The problem at this site is how to cover a broad, mostly nonpolar surface spread over several helices while accommodating the charged and polar groups scattered around it. The target is a terpene synthase metal-binding domain-containing protein from Brassica, and the binder is a 70-residue, three-helix minibinder. All structures and binding effects here are inferred by computation, not observed in an experiment.

Target sequence: MQWGETFESWLCEAKWSKKGHIPSMEEYLRNGIISTAAHTIVLPISCLMESCFPQHKLKPGNYDNITTLLMTITRLLNDLQSYQKEREQGKINSVLLNMRSHCSFKIEDSIAYIEKIIESMRREFVEYVLMDELCDLPKPCKDIHMSVCKVFDMFFNKKNRYDSDTEMLQDIKKALYDPVNIRRLS

Starting binder: MISLRSVLISMAILLEIFKFFDSNSPIVPELKSELQEIAEEIEESDGSEEDNEKYFKKVRKIFRKLAKNL

Co-folded model of the target and the binder:
């Protein structure tokens, strides 16, 4: 079940921090995309909206590439936002790991490197959404994946980042109290 | 430790997902009300990080209710 897997991933990250273990970038991402739990949101909802959704795709190891891309994008976006705080807490973060892997990298170089990876993955993700040859998920399932990706872009894109959690909270409250109209995304 | 920002992002995701169910689901108004209560608790909070785990668990429970009752 996705939740048991996610809990084990959280435990793994906690053990790394407690023991001072420094994972490779590949080891970090393999575990870290599961701990973000984006798949625990999009896959159950896709299953409810589409009665033909293949149940085997709910199992760890069987996720479609579009789901794995979403999990990776969301983890890397979160890492870009949180690396300063996580460094202070002694936690592992991809920005910091990337600096260790490239001895000439300053923090700005590592951030730029991670941003390029995210940009490349975002383009691939959109290709999976648009091209049935690459991804045969039903359109409602693809739409949910896209919607979740857009929320992460909205909150983590450096050009559109909220300045404070208070501003975020006020926007959330406004959406909760006002009638929601379908709006075109420009 | 779960950040407040992570809690707020999970709430925003719920709001986006509700758009797919609003027309025919009586459970969504109930879940929106629960989400409103969480938002009010956060606003009244003194910013304690211990409370963020409580808020996150409540949001995840809303996701589970949505998945089970639709």
């Amino acid at each position: 079940m996705q939740w048991g897997e996610t809990f084990e991933s959280w435990l793994c990250e906690a053990k790394w921090s407690k023991k001072g273990h420094i994972p490779s970038m590949e080891e970090y991402l393999r575990n870290g995309i599961i701990s973000t739990a984006a798949h625990t949101i999009v896959l159950p909802i896709s299953c409810l909206m589409e009665s033909c959704f293949p149940q085997h795709k709910l199992k760890p190891g069987n996720y479609d590439n579009i789901t794995t891309l979403l999990m990776t994008i969301t983890r890397l976006l979160n890492d870009l936002q949180s690396y300063q705080k996580e460094r202070e807490q002694g936690k592992i973060n991809s920005v910091l790991l990337n600096m260790r892997s490239h001895c000439s990298f300053k923090i700005e170089d590592s951030i730029a490197y991670i941003e390029k990876i995210i940009e490349s993955m975002r383009r691939e993700f959109v290709e999976y959404v648009l091209m049935d040859e690459l991804c045969d998920l039903p359109k409602p399932c693809k739409d949910i994946h896209m919607s979740v990706c857009k929320v992460f872009d909205m909150f983590f894109n450096k050009k559109n980042r909220y300045d404070s959690d208070t501003e975020m909270l006020q926007d959330i409250k406004k959406a909760l109290y006002d009638p929601v109209n379908i709006r075109r995304l420009s | 430790m779960i950040s407040l920002r992570s809690v707020l992002i999970s709430m925003a995701i719920l709001l986006e997902i509700f758009k797919f169910f609003d027309s025919n689901s009586p459970i969504v108004p109930e879940l929106k009300s629960e989400l409103q209560e969480i938002a009010e608790e956060i606003e009244e909070s003194d910013g304690s990080e211990e409370d963020n785990e409580k808020y996150f668990k409540k949001v995840r429970k809303i996701f589970r209710k949505l998945a089970k009752n639709l």

Each step is made on the current lead and compared with it.

Step 1 is F20L, near the end of binder helix 1, and predicted affinity is much higher. The phenylalanine lies against target M49, D143, I144 and S147, whereas leucine keeps only D143. The pose shifts, bringing binder I2, I9 and A12 against target H39, T40 and V151, respectively. The smaller side chain probably lets the whole helix seat better. This becomes the current lead.

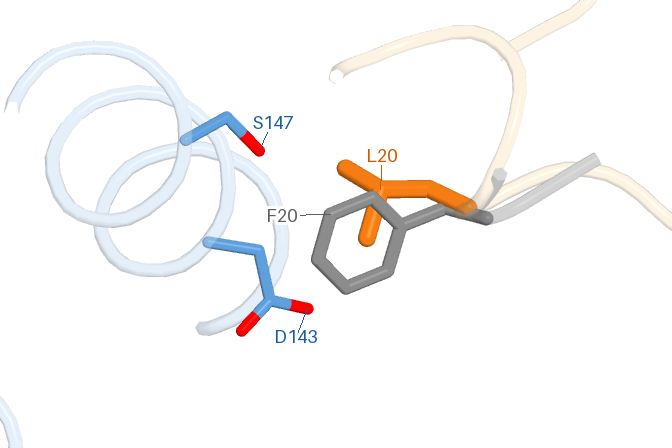
F20L near target D143 and S147, with the old binder overlaid on the new pose, the old side chain gray, the new one orange and target residues blue. These views use one predicted model apiece and draw its polar contacts as dashes; the discussion ignores those that don't recur across predictions.

Step 2, S10M/I13P/A67S in helices 1 and 3, is strongly disfavored by the calculation, which finds no reliable pose. In the lead, binder I13 rests on target V148 and V151, binder A67 meets target L48, and binder S10 has no steady partner. A helix-breaking proline is the natural suspect, though it is not tested alone.

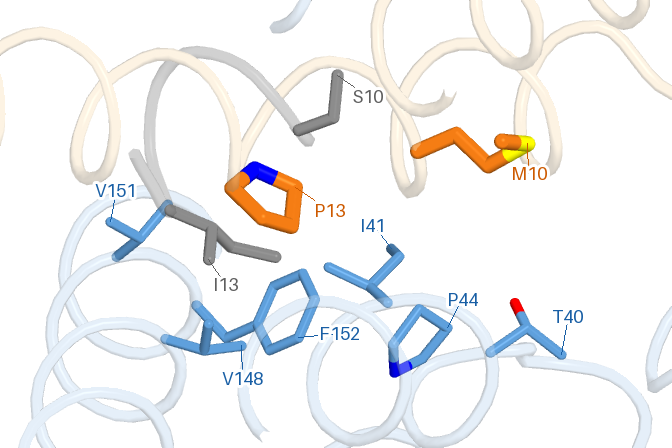
I13P and S10M with target T40, I41, P44, V148, V151 and F152.

With L20S in step 3, the design ranks lower. Serine loses leucine's contact with target D143, and binder I9 and I17 come away from target T40 and L48. Position 20 seems to need some nonpolar bulk, so leucine stays.

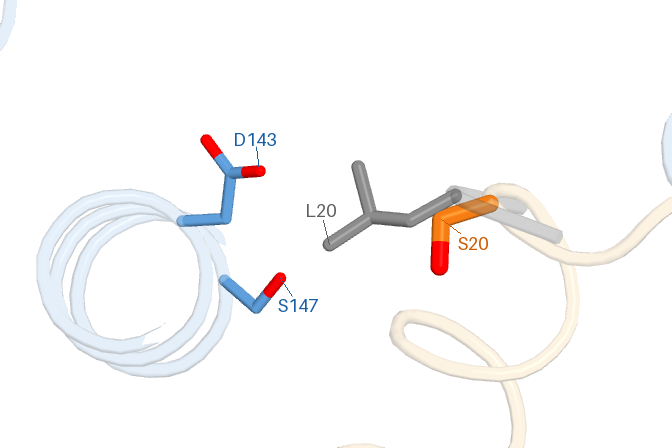
L20S beside target D143 and S147.

Step 4 spreads L4I/E43D/A67M over all three helices and is predicted to impair binding severely. Binder residue 4 still touches target D165, and methionine 67 adds target P44 to L48. The shorter aspartate at 43 keeps the salt bridge to target K173 but loses the hydrogen bond to Q170. Binder I2 and I9 also leave target H39 and T40. The blame cannot be pinned on one substitution.

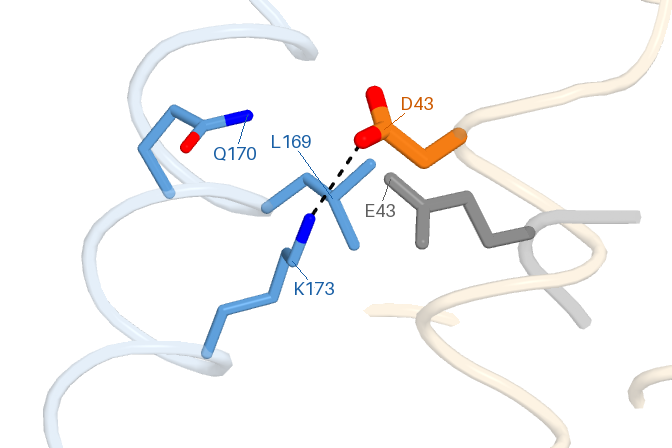
E43D with target L169, Q170 and K173.

Predicted affinity is lower for step 5, F63L in helix 3. The ring covers target P44 and L48, while leucine meets I45 in a shifted pose, and binder R5 loses its hydrogen bond to target Q81. The broad aromatic face may help hold helix 3 in register, and it is retained.

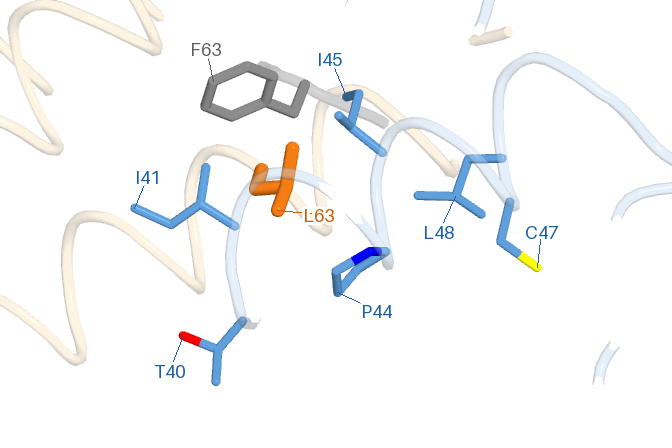
F63L among target T40, I41, P44, I45, C47 and L48.

Step 6, I9Y/R60F/L66V in helices 1 and 3, ranks about level with the lead. Tyrosine 9 adds target F155 and M168 to isoleucine's T40, F152 and F156. Phenylalanine 60 settles on target L43 and C47, which arginine only grazes, and valine 66 keeps target L48. The extra packing brings no net gain, perhaps because the effects offset each other, and the lead is unchanged.

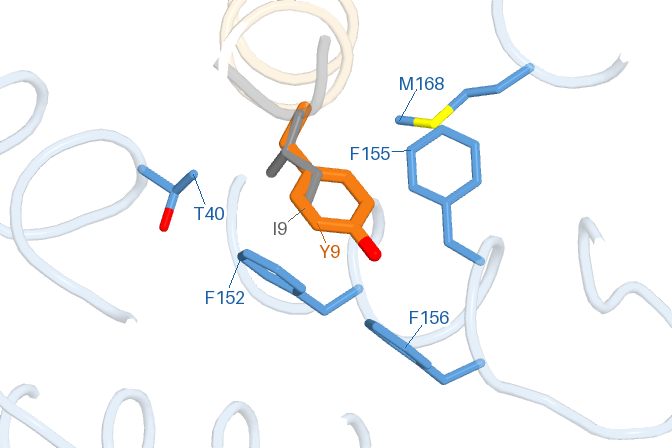
I9Y with target T40, F152, F155, F156 and M168.

Step 7 combines K32R/E43S/F56Y in helices 2 and 3 and is computed to be favorable. Binder residue 32 trades packing on target L176 for a hydrogen bond to the A175 backbone. Serine 43 replaces glutamate's contacts with target L169, Q170 and K173 with a hydrogen bond to K173, which now forms a salt bridge with binder E40. Tyrosine 56 stays against target H39 and hydrogen-bonds to its backbone, which phenylalanine's ring cannot do. The credit is shared for now, and all three carry forward.

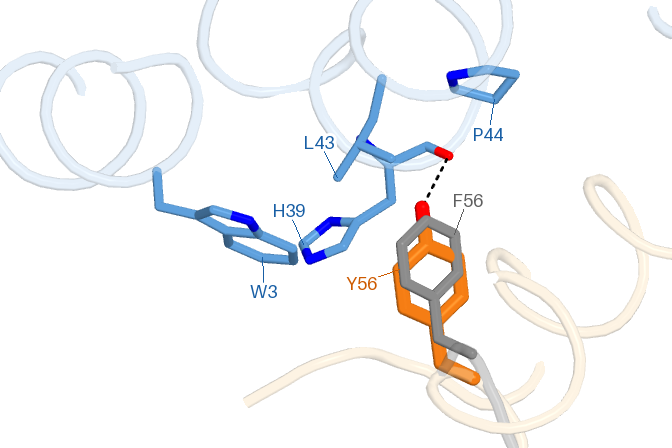
F56Y with target W3, H39, L43 and P44.

R60M, in helix 3, is predicted to improve binding in step 8. Arginine only brushes target W3, whereas methionine lies across L43, P44 and C47, and binder L70 gains target C52. A flexible, uncharged side chain plausibly suits this greasy patch better than a guanidinium group does. This design takes over as the current lead.

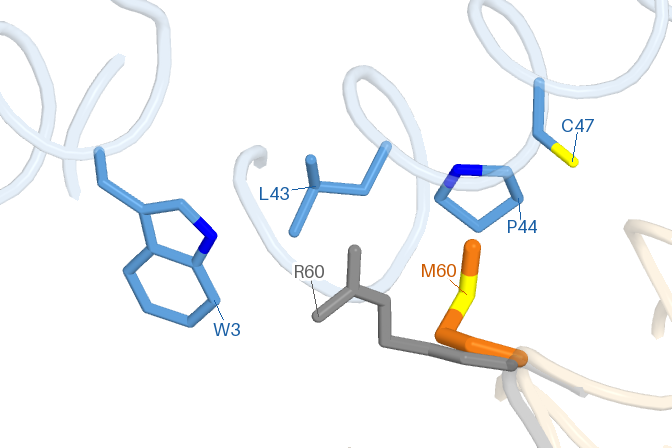
R60M with target W3, L43, P44 and C47.

Step 9, I9T/S10N/R32E in helices 1 and 2, ranks far lower, and no dependable complex is modelled. In the lead, binder I9 sits on target T40, F152 and M168, binder S10 skims target H39, and binder R32 donates to the target A175 backbone. Threonine brings polarity into a nonpolar cluster and glutamate cannot donate that bond, so either could contribute.

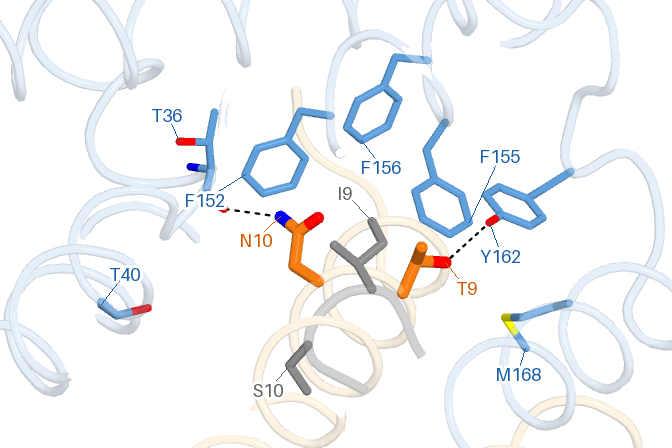
I9T and S10N with target T36, T40, F152, F155, F156, Y162 and M168.

The calculation is essentially indifferent to step 10, L15H in helix 1. Histidine keeps target L176 and exchanges I172 for A175, while binder R32 loses its hydrogen bond. The position appears to tolerate a more polar ring, but the lead keeps leucine.

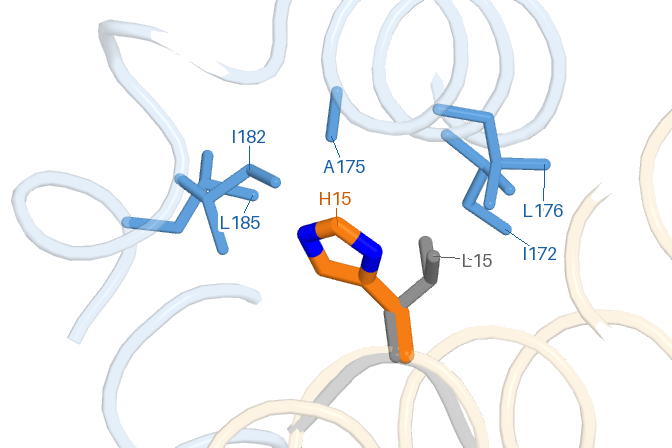
L15H with target I172, A175, L176, I182 and L185.

Step 11 reverts helix 2 with R32K, leaving predicted affinity about the same. Lysine hydrogen-bonds to target N181 in place of the A175 backbone. Arginine stays, but this suggests that the gain in step 7 owes more to the substitutions at binder positions 43 and 56.

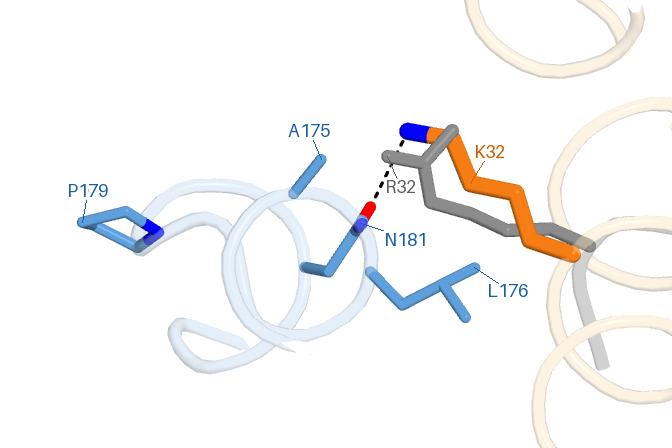
R32K with target A175, L176, P179 and N181.

In step 12, L20Y is computed to be highly unfavorable. Beyond leucine's contact with target D143, tyrosine reaches M49 and I144 and hydrogen-bonds to S147 and the D143 backbone. However, the pose shifts, and the contacts with target H39, T40 and V151 gained in step 1 disappear. As with phenylalanine, a ring here seems to buy local contacts at the expense of the rest of helix 1.

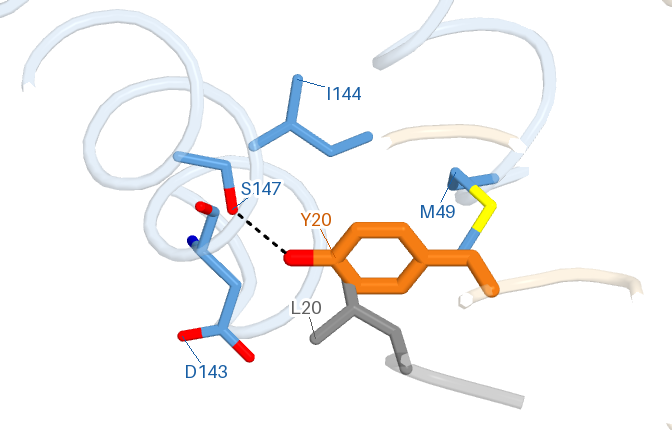
L20Y with target M49, D143, I144 and S147.

Predicted affinity is much lower with L8Q, the helix 1 substitution in step 13. Leucine nestles among target D165, M168, L169 and I172. Glutamine hydrogen-bonds to the D165 backbone but loses L169, and binder A12 parts from target I172. The new bond probably cannot pay for placing an amide in such nonpolar surroundings.

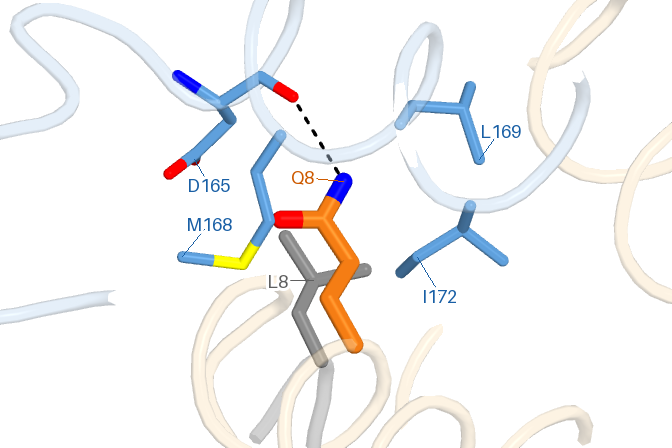
L8Q with target D165, M168, L169 and I172.

Step 14, I2L/I9Y/L35F in the N-terminal loop and helices 1 and 2, is disfavored by the calculation. Leucine 2 keeps target H39, tyrosine 9 adds target F155 and F156, and phenylalanine 35 adds target I172 to L176. Meanwhile, binder R5 loses target Q81 and binder A12 loses target I172. Crowding is possible, but since I9Y also appears in the neutral step 6, it cannot simply be blamed.

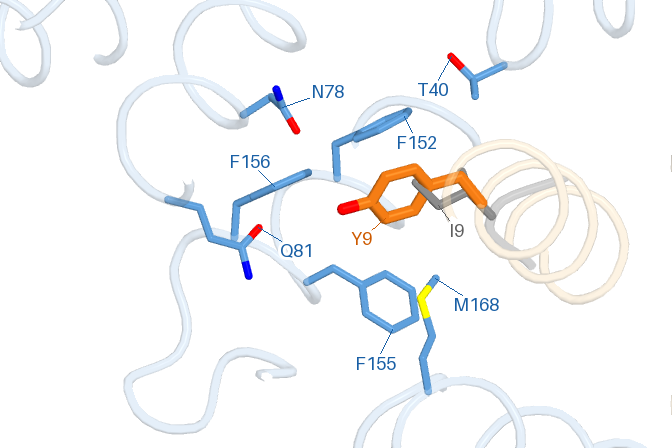
I9Y with target T40, N78, Q81, F152, F155, F156 and M168.

L35I in step 15 makes little difference to predicted binding. Both isomers reach from helix 2 to target L176, so the exact branching seems unimportant. The lead is kept.

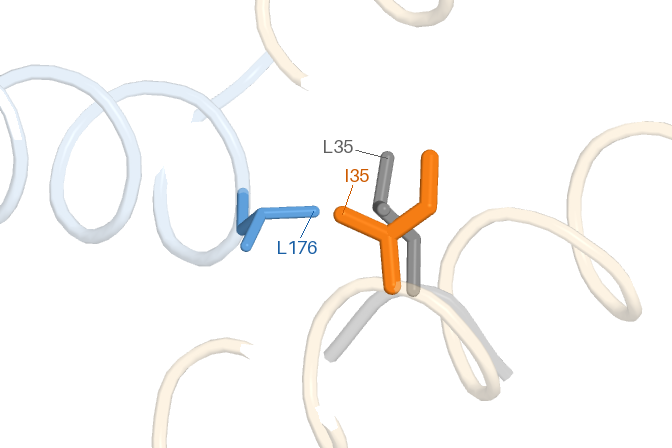
L35I against target L176.

Step 16, I42T in helix 2, is predicted to impair binding greatly. Isoleucine touches target L169, while threonine has no lasting target contact. The pose moves, and binder A12 loses target I172. The penalty is large for so small a footprint, so isoleucine may also support the binder's own helix packing.

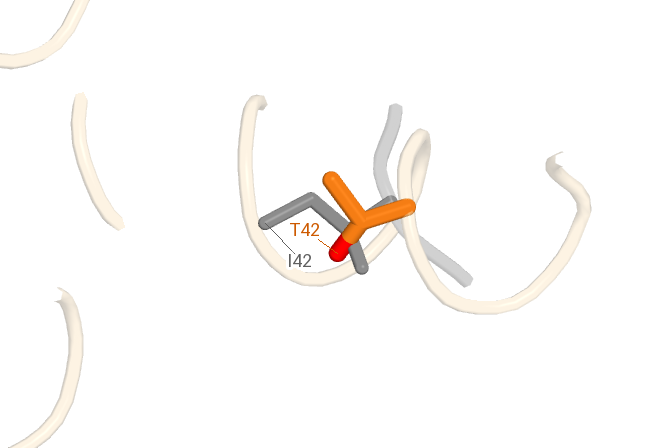
I42T, with the old binder overlaid on the new pose and no target residue close enough to be drawn.

Step 17 makes Q36M/S43E/Y56H in helices 2 and 3, and the design ranks much lower. Methionine 36 stays on target L176 and Y177 but lacks glutamine's hydrogen bond to the L176 backbone. Histidine 56 loses tyrosine's bond to the target H39 backbone and only skims H39 and L43. Glutamate 43 recovers its contacts with target L169, Q170 and K173, without rescuing the design. The lost backbone bonds are a plausible cause, though neither is tested separately.

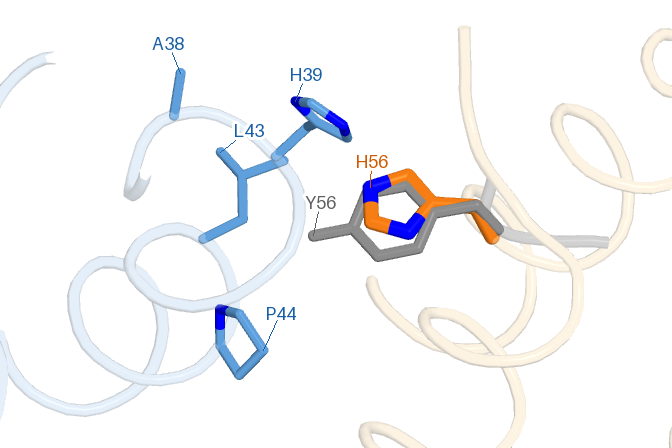
Y56H with target A38, H39, L43 and P44.

The best design overall is the one from step 8, carrying F20L/K32R/E43S/F56Y/R60M. It has a confidently modelled interface and much higher predicted affinity than the start.

Final binder: MISLRSVLISMAILLEIFKLFDSNSPIVPELRSELQEIAEEISESDGSEEDNEKYYKKVMKIFRKLAKNL

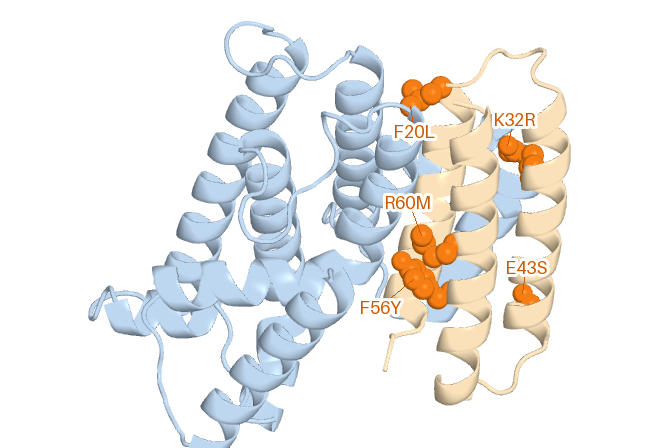
The final complex, with the target pale blue, the binder pale orange and the side chains that differ from the start as orange spheres.

For this target, the predictions favor a nonpolar face on binder helix 1, with L8 against target M168, L169 and I172, I9 against T40 and F152, and I13 against V148 and V151. Binder position 20, beside target D143, does best with a medium aliphatic side chain. On helix 2, they favor keeping I42 against target L169, while position 35 accepts leucine or isoleucine and position 32 accepts arginine or lysine. On helix 3, they favor methionine at 60 and phenylalanine at 63 over the target patch formed by L43, P44, C47 and L48. Binder Q36 and Y56, which bond to the target backbone, and S43 beside target K173 are worth keeping, though the evidence comes from combined substitutions.

The calculations argue against polar replacements at binder positions 8 and 42, an aromatic ring or serine at 20, leucine at 63, and probably proline within helix 1. They also caution against judging a side chain by its own contacts, since the seating of the whole binder appears to matter more.